# Designing a minibinder for a WXG100 protein from Streptomyces mirabilis

The target is a WXG100 family type VII secretion target from Streptomyces mirabilis.

Target sequence: MTTPYNLVDTGAMRQAVQSFEVTERKLAAIRANVSGQLGSLTAGWTGEVAQQYQRVMVTWVSQYERIVKDLQNMVLVLNENIAAYERGQATNSEAVASLNRTAAAGPTSI

Starting binder: SKLFKRIEDLQKDQKKQTKELKEKVEKELKKVKEEKKAAKGKDKAKAEALKEDEEKLKLLDNILDEQSEAPKLYDSLEKDAEFIVDVQEKINN

Backbone model:
Amino acid sequence: MTTPYNLVDTGAMRQAVQSFEVTERKLAAIRANVSGQLGSLTAGWTGEVAQQYQRVMVTWVSQYERIVKDLQNMVLVLNENIAAYERGQATNSEAVASLNRTAAAGPTSI
Amino acid sequence: SKLFKRIEDLQKDQKKQTKELKEKVEKELKKVKEEKKAAKGKDKAKAEALKEDEEKLKLLDNILDEQSEAPKLYDSLEKDAEFIVDVQEKINN
Repeated sequence: MTTPYNLVDTGAMRQAVQSFEVTERKLAAIRANVSGQLGSLTAGWTGEVAQQYQRVMVTWVSQYERIVKDLQNMVLVLNENIAAYERGQATNSEAVASLNRTAAAGPTSI
Repeated sequence: SKLFKRIEDLQKDQKKQTKELKEKVEKELKKVKEEKKAAKGKDKAKAEALKEDEEKLKLLDNILDEQSEAPKLYDSLEKDAEFIVDVQEKINN
């Protein structure tokens, strides 16, 4: 049985989105582990060096948390676009516009 | 595409911030080790405070080293994003 040549390979697209989601979850796990380790690190650490590095560490963690949140939102949009395409309800231009708005609107560094 | 660019910007920002922090930690760790050695046997309270600073900075340095896997994960995201965008553009055509 031959597959129609004009059909989009949604199986390959779904596999790529799943791979993206797995990688995002790995980054989120690293962030969570880092946050826990930094919490333990700062407990009971006092003095001038401690104060200097606590502010820097808070800023660094906040940026990392923002990156993970942005990636989570990207995963949500990608999964929704696949589901809509499979139902034949979303136009390709609307799906691309949604991805562009998410990528452009998300803060990267505050 | 904007998705691909966004991921590239996220990686670049994280890499820059981590590198800057790691350089500061390594410099401070070297300074603290030298001050601890100089205080040892002369000022016990100062040597003990510097020992805690050294231990905490070593832990922070290790935490920052664990981020060395993040660039590989960003490379994977970029490859997946490029493929997804390619497929999406074929749908539009």

All structures and outcomes here come from a predictive model rather than measurement, and real binding may differ.

## Round 1: Q14M+T18M+E52L

On the binder's first helix, Q14 hydrogen-bonds to target Y64 and T18 to target W60; on the second, E52 rests against target W45. With all three swapped, the modelled interface deteriorates sharply. The binder shifts, M14 moves onto W60, M18 only grazes the target and L52 finds no steady partner. Losing the hydrogen bonds may matter, but no swap is isolated. The starting design remains the parent.

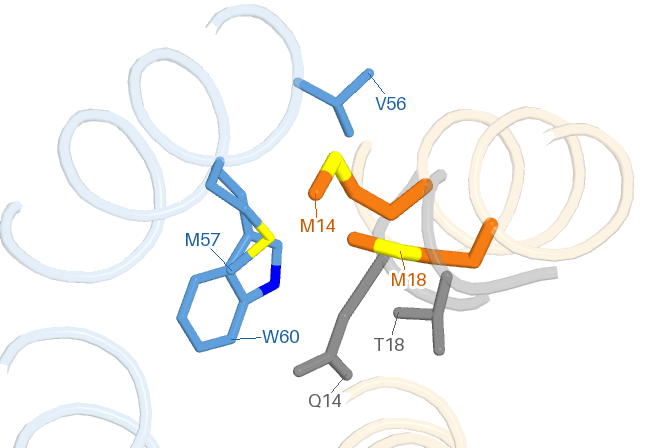
Q14M and T18M near target V56, M57 and W60, with the old binder overlaid on the new pose, old side chains gray, new ones orange and target residues blue. Here and below, any dashes link polar atoms that lie close in one sampled model; a bond that most other predictions lack is treated as absent in the text.

## Round 2: Q17M

Binder Q17, on the first helix, touches only target Q63. The methionine variant is expected to be a stronger binder and becomes the parent. M17 keeps Q63 and also reaches target W60, Y64 and I67, a largely hydrophobic patch that probably suits a flexible thioether better than an amide.

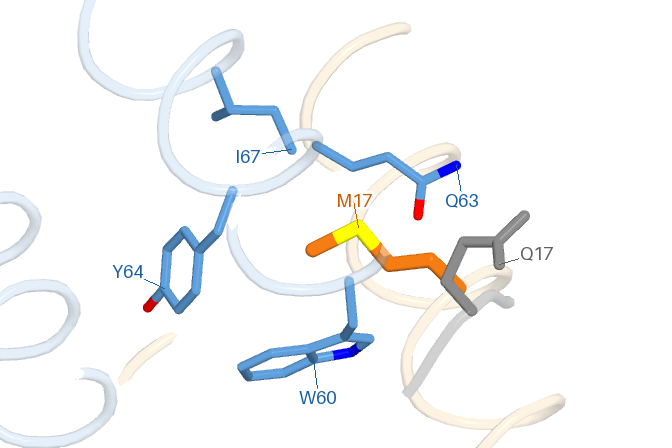
Q17M with target W60, Q63, Y64 and I67.

## Round 3: L60A

Binder L60, on the second helix, lies against target Y53 and M57. Cutting it to alanine improves the modelled interface, and the swap is carried forward. A60 sits among target L41, W45 and Y53, with its backbone hydrogen-bonded to Y53. The pose shifts, bringing binder F4 onto target L71 and M74 while binder L3 leaves M74 for target D70. The smaller side chain plausibly lets the helix settle closer.

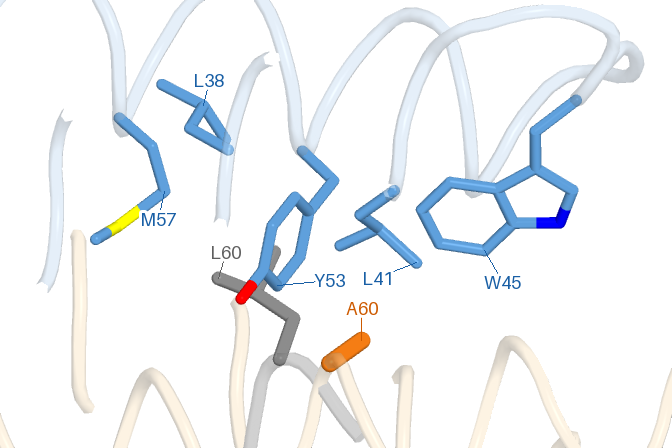
L60A with target L38, L41, W45, Y53 and M57.

## Round 4: Q88L

Near the binder's C terminus, Q88 contacts target N81. Leucine leaves the modelled interface essentially unchanged, so the parent stays. L88 retains N81 and adds target M13, but the extra hydrophobic contact apparently counts for little.

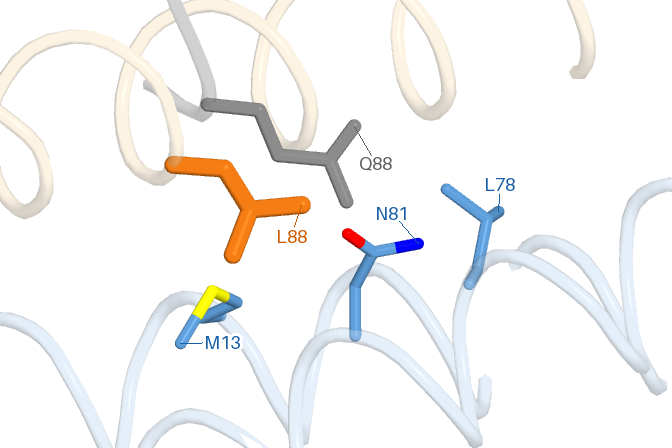
Q88L with target M13, L78 and N81.

## Round 5: L59M

Binder L59, on the second helix, leans on target L41. The methionine version is expected to bind about as well and is not adopted. M59 holds L41 and extends to target Q37, suggesting that either nonpolar side chain does the job.

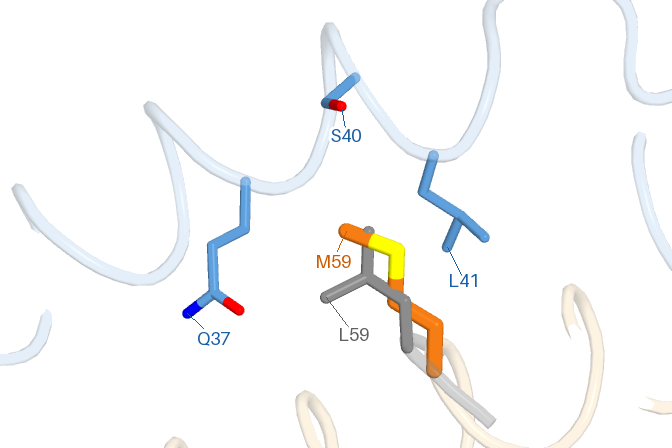
L59M with target Q37, S40 and L41.

## Round 6: L10T+M17I+V25W

Along the first helix, binder L10 touches target I67, M17 now only brushes target V56, and V25 meets target Y53. This combination is expected to be a much weaker binder and is dropped. T10 keeps I67, I17 skims target W60 and Q63, and W25 spreads across target Q52, Y53, V56 and M57. Binder F4 and I7 lose target L71 and I67 respectively, so the changes may disturb how the whole helix sits.

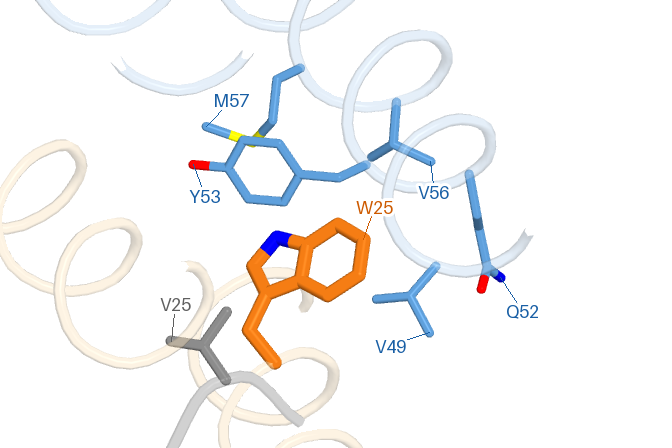
V25W with target V49, Q52, Y53, V56 and M57.

## Round 7: L64I

Binder L64, one turn past A60, nestles against target Y53 and M57. The modelled interface deteriorates with isoleucine, and leucine stays. I64 has the same partners, but binder A60 loses target L41. Branching next to the backbone may spoil the close fit here.

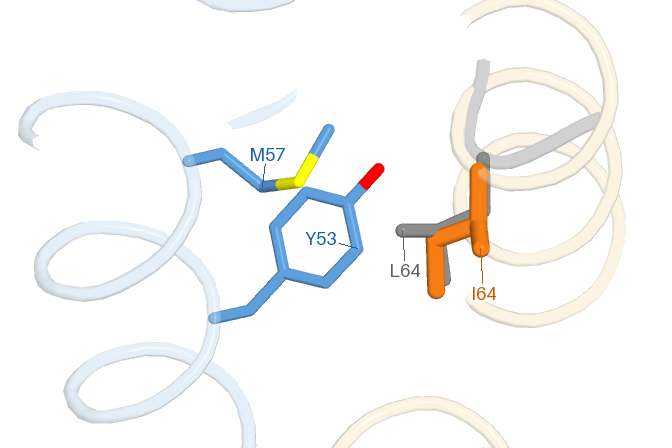
L64I with target Y53 and M57.

## Round 8: I91F

At the end of the second helix, binder I91 contacts target V8 and Y85. Phenylalanine makes no real difference to predicted binding and is not kept. F91 holds Y85 and exchanges V8 for target G88 and Q89, while binder F4 loses target M74. This edge seems to have room for a ring without rewarding it.

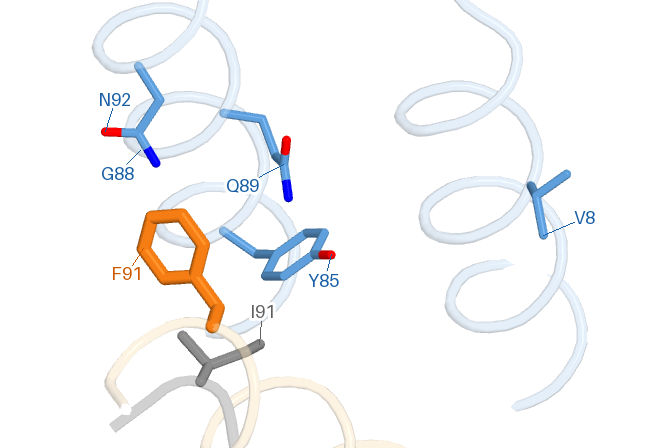
I91F with target V8, Y85, G88, Q89 and N92.

## Round 9: L3F

Near the N terminus, binder L3 touches target D70. With phenylalanine the modelled interface holds level, and the parent is unchanged. F3 adds target L71 and M74, but binder F4 loses L71 and binder R6 loses its salt bridge to D70. The gains and losses may cancel.

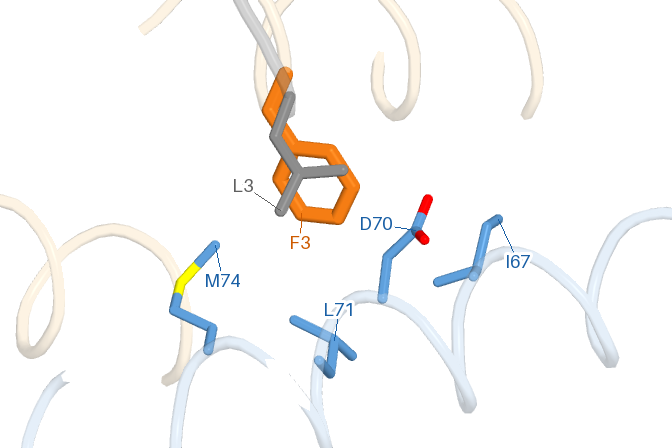
L3F with target I67, D70, L71 and M74.

## Round 10: I63Q+E69M+P71L

On the second helix, binder I63 fits against target V34, Q37 and L41, while E69 and P71 just brush target I30 and Y64 respectively. A much weaker binder is expected from these swaps, and none is kept. Q63 on the binder hydrogen-bonds to target Y53 but abandons the isoleucine's partners, M69 has no stable contact, and the new L71 reaches target W60. Putting an amide in an aliphatic site is a plausible cause, though removing proline could also reshape the helix.

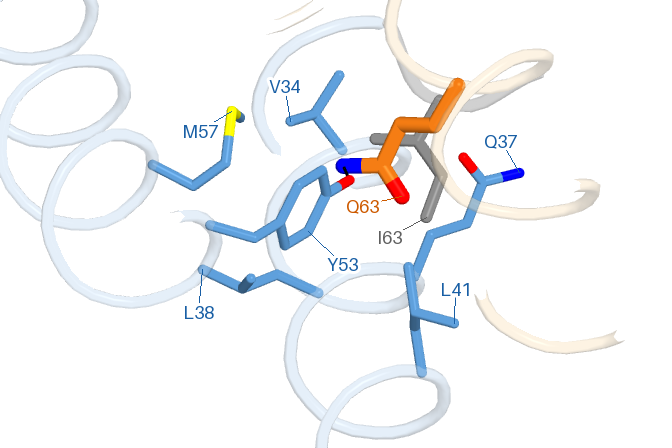
I63Q with target V34, Q37, L38, L41, Y53 and M57.

## Round 11: F4V

Binder F4 lies among target F20, L71 and M74. On changing it to valine, the modelled interface deteriorates severely, so phenylalanine stays. V4 makes no lasting contact, and farther along the helix binder L21 and V25 lose target M57 and Y53 respectively. Valine is probably too short to reach the hydrophobic patch through which the ring anchors this helix.

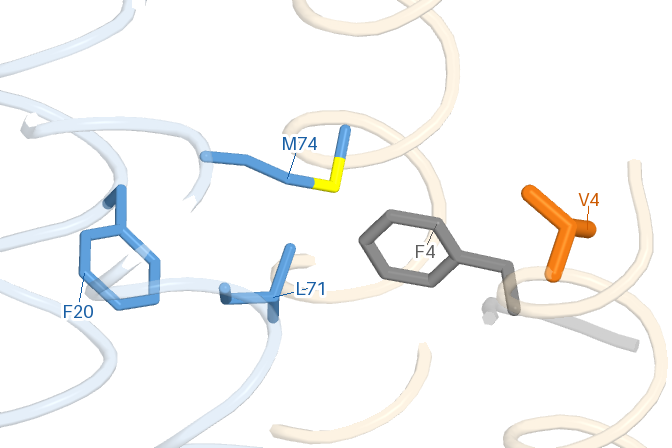
F4V with target F20, L71 and M74.

## Round 12: L64A+L73F+I91A

Binder L64 contacts target Y53 and M57, L73 covers target T23, K26 and L27, and I91 meets target V8 and Y85. The variant is expected to be a far weaker binder and is discarded. F73 adds target I30, but A64 loses steady contact, A91 retains only Y85, and binder F4 leaves target L71 and M74. Given round 7, position 64 is a reasonable suspect, although its share cannot be separated.

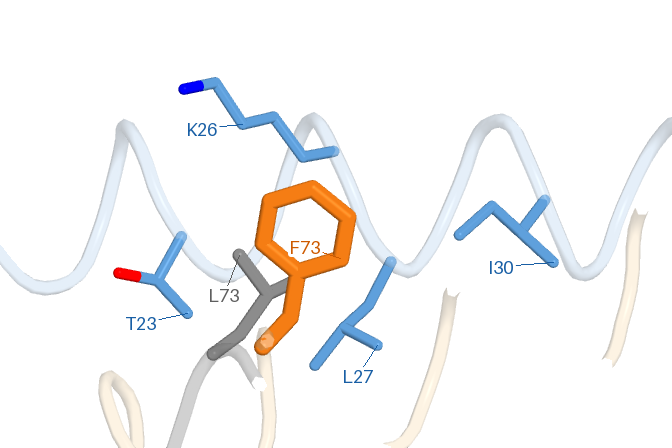
L73F with target T23, K26, L27 and I30.

## Round 13: E69D

Binder E69, midway along the second helix, has only a glancing contact with target I30. Shortening it to aspartate leaves the modelled interface much as it was, and the parent stands. D69 is equally peripheral and keeps the charge, which probably explains the indifference.

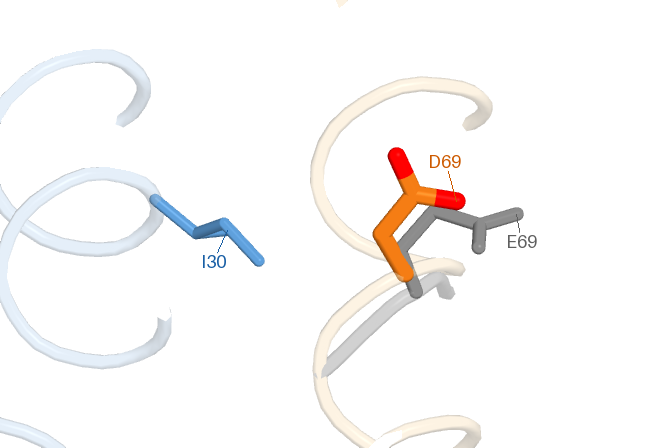
E69D with target I30.

## Round 14: T18I+L21F+V25A

Binder T18 now skims target V56, M57 and W60, L21 sits against target Q52, Y53, V56 and M57, and V25 touches Y53. Here the modelled interface deteriorates, and the swaps are left behind. F21 trades Q52 for W60, I18 only grazes W60, and A25 falls out of steady contact. The pose shifts and binder F4 loses target L71 and M74, so repacking here may come at the far end's expense.

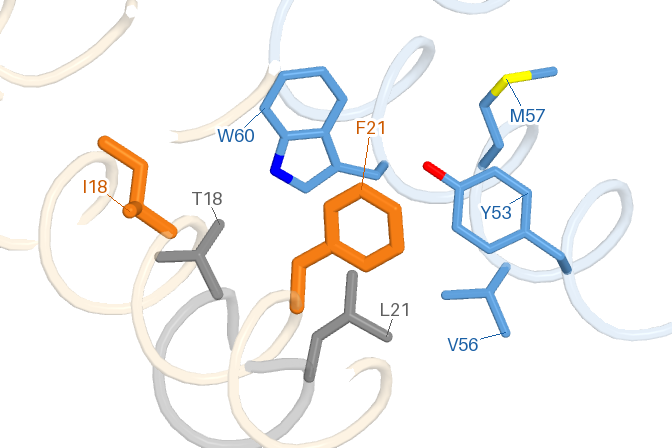
L21F and T18I with target Y53, V56, M57 and W60, the old binder overlaid on the new pose.

## Round 15: L10V+T18S+V25R

Binder L10 rests on target I67 and V25 on target Y53, with T18 loosely beside target V56, M57 and W60. The result is expected to be a substantially weaker binder, and the parent is retained. V10 and R25 keep the old partners and S18 brushes W60, so local contacts explain little. As in round 6, binder F4 and I7 lose target L71 and I67, perhaps reflecting the shorter side chain at position 10 in both.

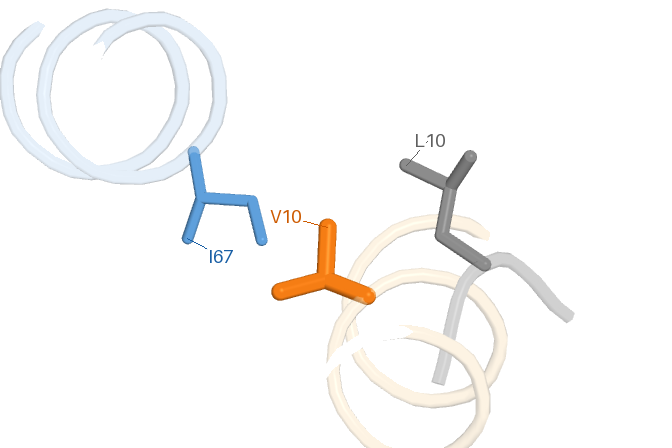
L10V with target I67, the old binder overlaid on the new pose.

## Round 16: L21M+E66L+L73T

Binder L21 contacts target Q52, Y53, V56 and M57, E66 hydrogen-bonds to target N33 and Q37, and L73 lies over target T23, K26 and L27. Together the swaps give what is expected to be a weaker binder, and they are set aside. M21 loses M57, and L66 rests on N33 and target V34 without the hydrogen bonds. T73 touches K26 and makes a backbone hydrogen bond with T23. Binder K24 also loses its hydrogen bond to Q52, and any of these losses could contribute.

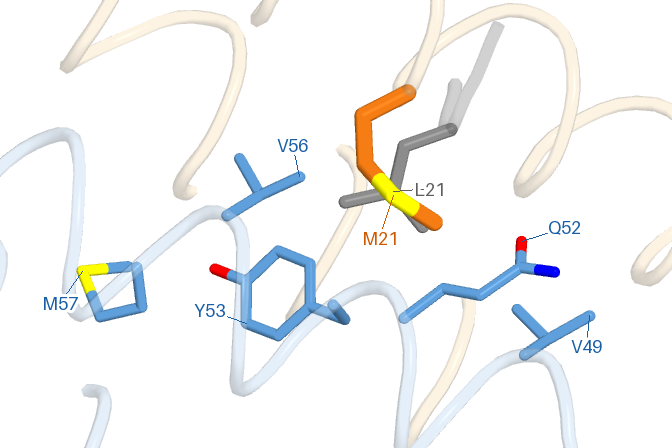
L21M with target V49, Q52, Y53, V56 and M57.

## Round 17: E66V+L73T+V87L

The parent again offers E66 to target N33 and Q37 and L73 to target T23, K26 and L27, while its V87 touches target M13. The modelled interface improves, making this the new parent. V66 lies against N33 and target V34, T73 against K26 and L27, and L87 against M13. Binder A70 and Q11 gain target W60 and Y64 respectively, and binder Q14 hydrogen-bonds to W60, although binder F4 loses target L71.

Smaller side chains at 66 and 73 may let the helices seat more snugly. Round 16 also had L73T and lacked the glutamate, however, so those features do not guarantee a gain, and no single swap can take the credit.

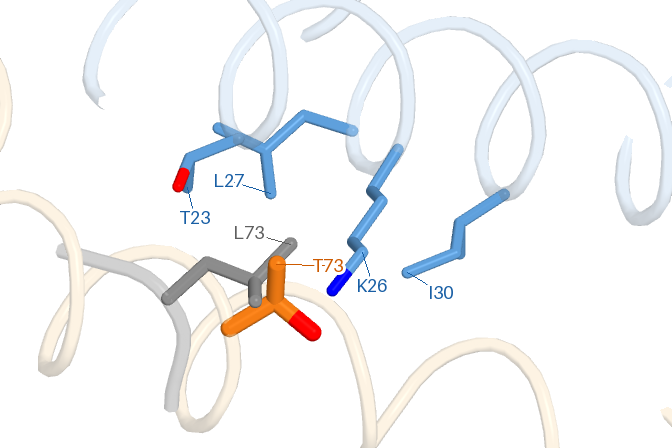
L73T with target T23, K26, L27 and I30.

## Round 18: Q11E+V66A+F83L

Binder Q11 hydrogen-bonds to target Y64, V66 contacts target N33 and V34, and F83 covers target A16. With these swaps the modelled interface deteriorates markedly, and the parent is kept. L83 still meets A16, but E11 and A66 only graze the target, and binder Q14 loses its hydrogen bond to target W60. The likely cost is weakened polar contact with Y64 and W60, together with thinner packing at 66.

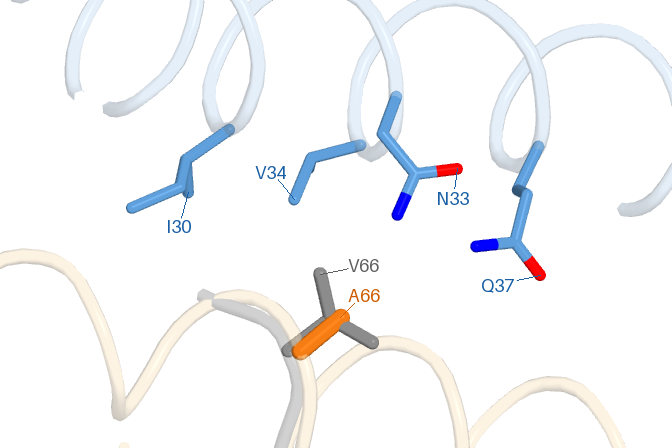
V66A with target I30, N33, V34 and Q37.

## The final design and what the target favors

The best design is that of round 17, carrying Q17M+L60A+E66V+L73T+V87L. Its interface is confidently modelled, and it is expected to be a much stronger binder than the start.

Final binder: SKLFKRIEDLQKDQKKMTKELKEKVEKELKKVKEEKKAAKGKDKAKAEALKEDEEKLKLADNILDVQSEAPKTYDSLEKDAEFIVDLQEKINN

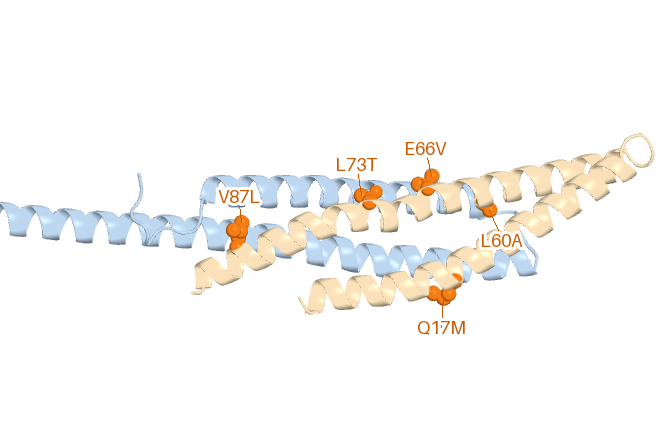
The final complex, with the target pale blue, the binder pale orange and side chains that differ from the start as orange spheres.

The predictions favor two helices laid along the target's hydrophobic face, with side-chain size matched to each site. Single swaps give the clearest preferences: a large ring at binder position 4 against target F20 and M74, a small alanine at 60 beside target W45 and Y53, and leucine rather than isoleucine at 64 against Y53 and target M57. Methionine is preferred to glutamine at 17, though its partners change with the pose.

Grouped swaps suggest, less firmly, keeping aliphatic binder residues at 10, 21, 25 and 63, and glutamines at 11 and 14 to hydrogen-bond with target Y64 and W60. Binder V66, T73 and L87 are favored as a set. Binder L77 and I84 also cover the region around target F20, but were never varied.

The predictions argue against shrinking F4, restoring leucine at 60 or adding a beta branch at 64, and they caution against replacing polar contacts wholesale with hydrophobic ones. The single swaps tried at binder positions 3, 59, 69, 88 and 91 change little, even where they add contacts. What appears to count most is whether a side chain lets both helices sit well along their length.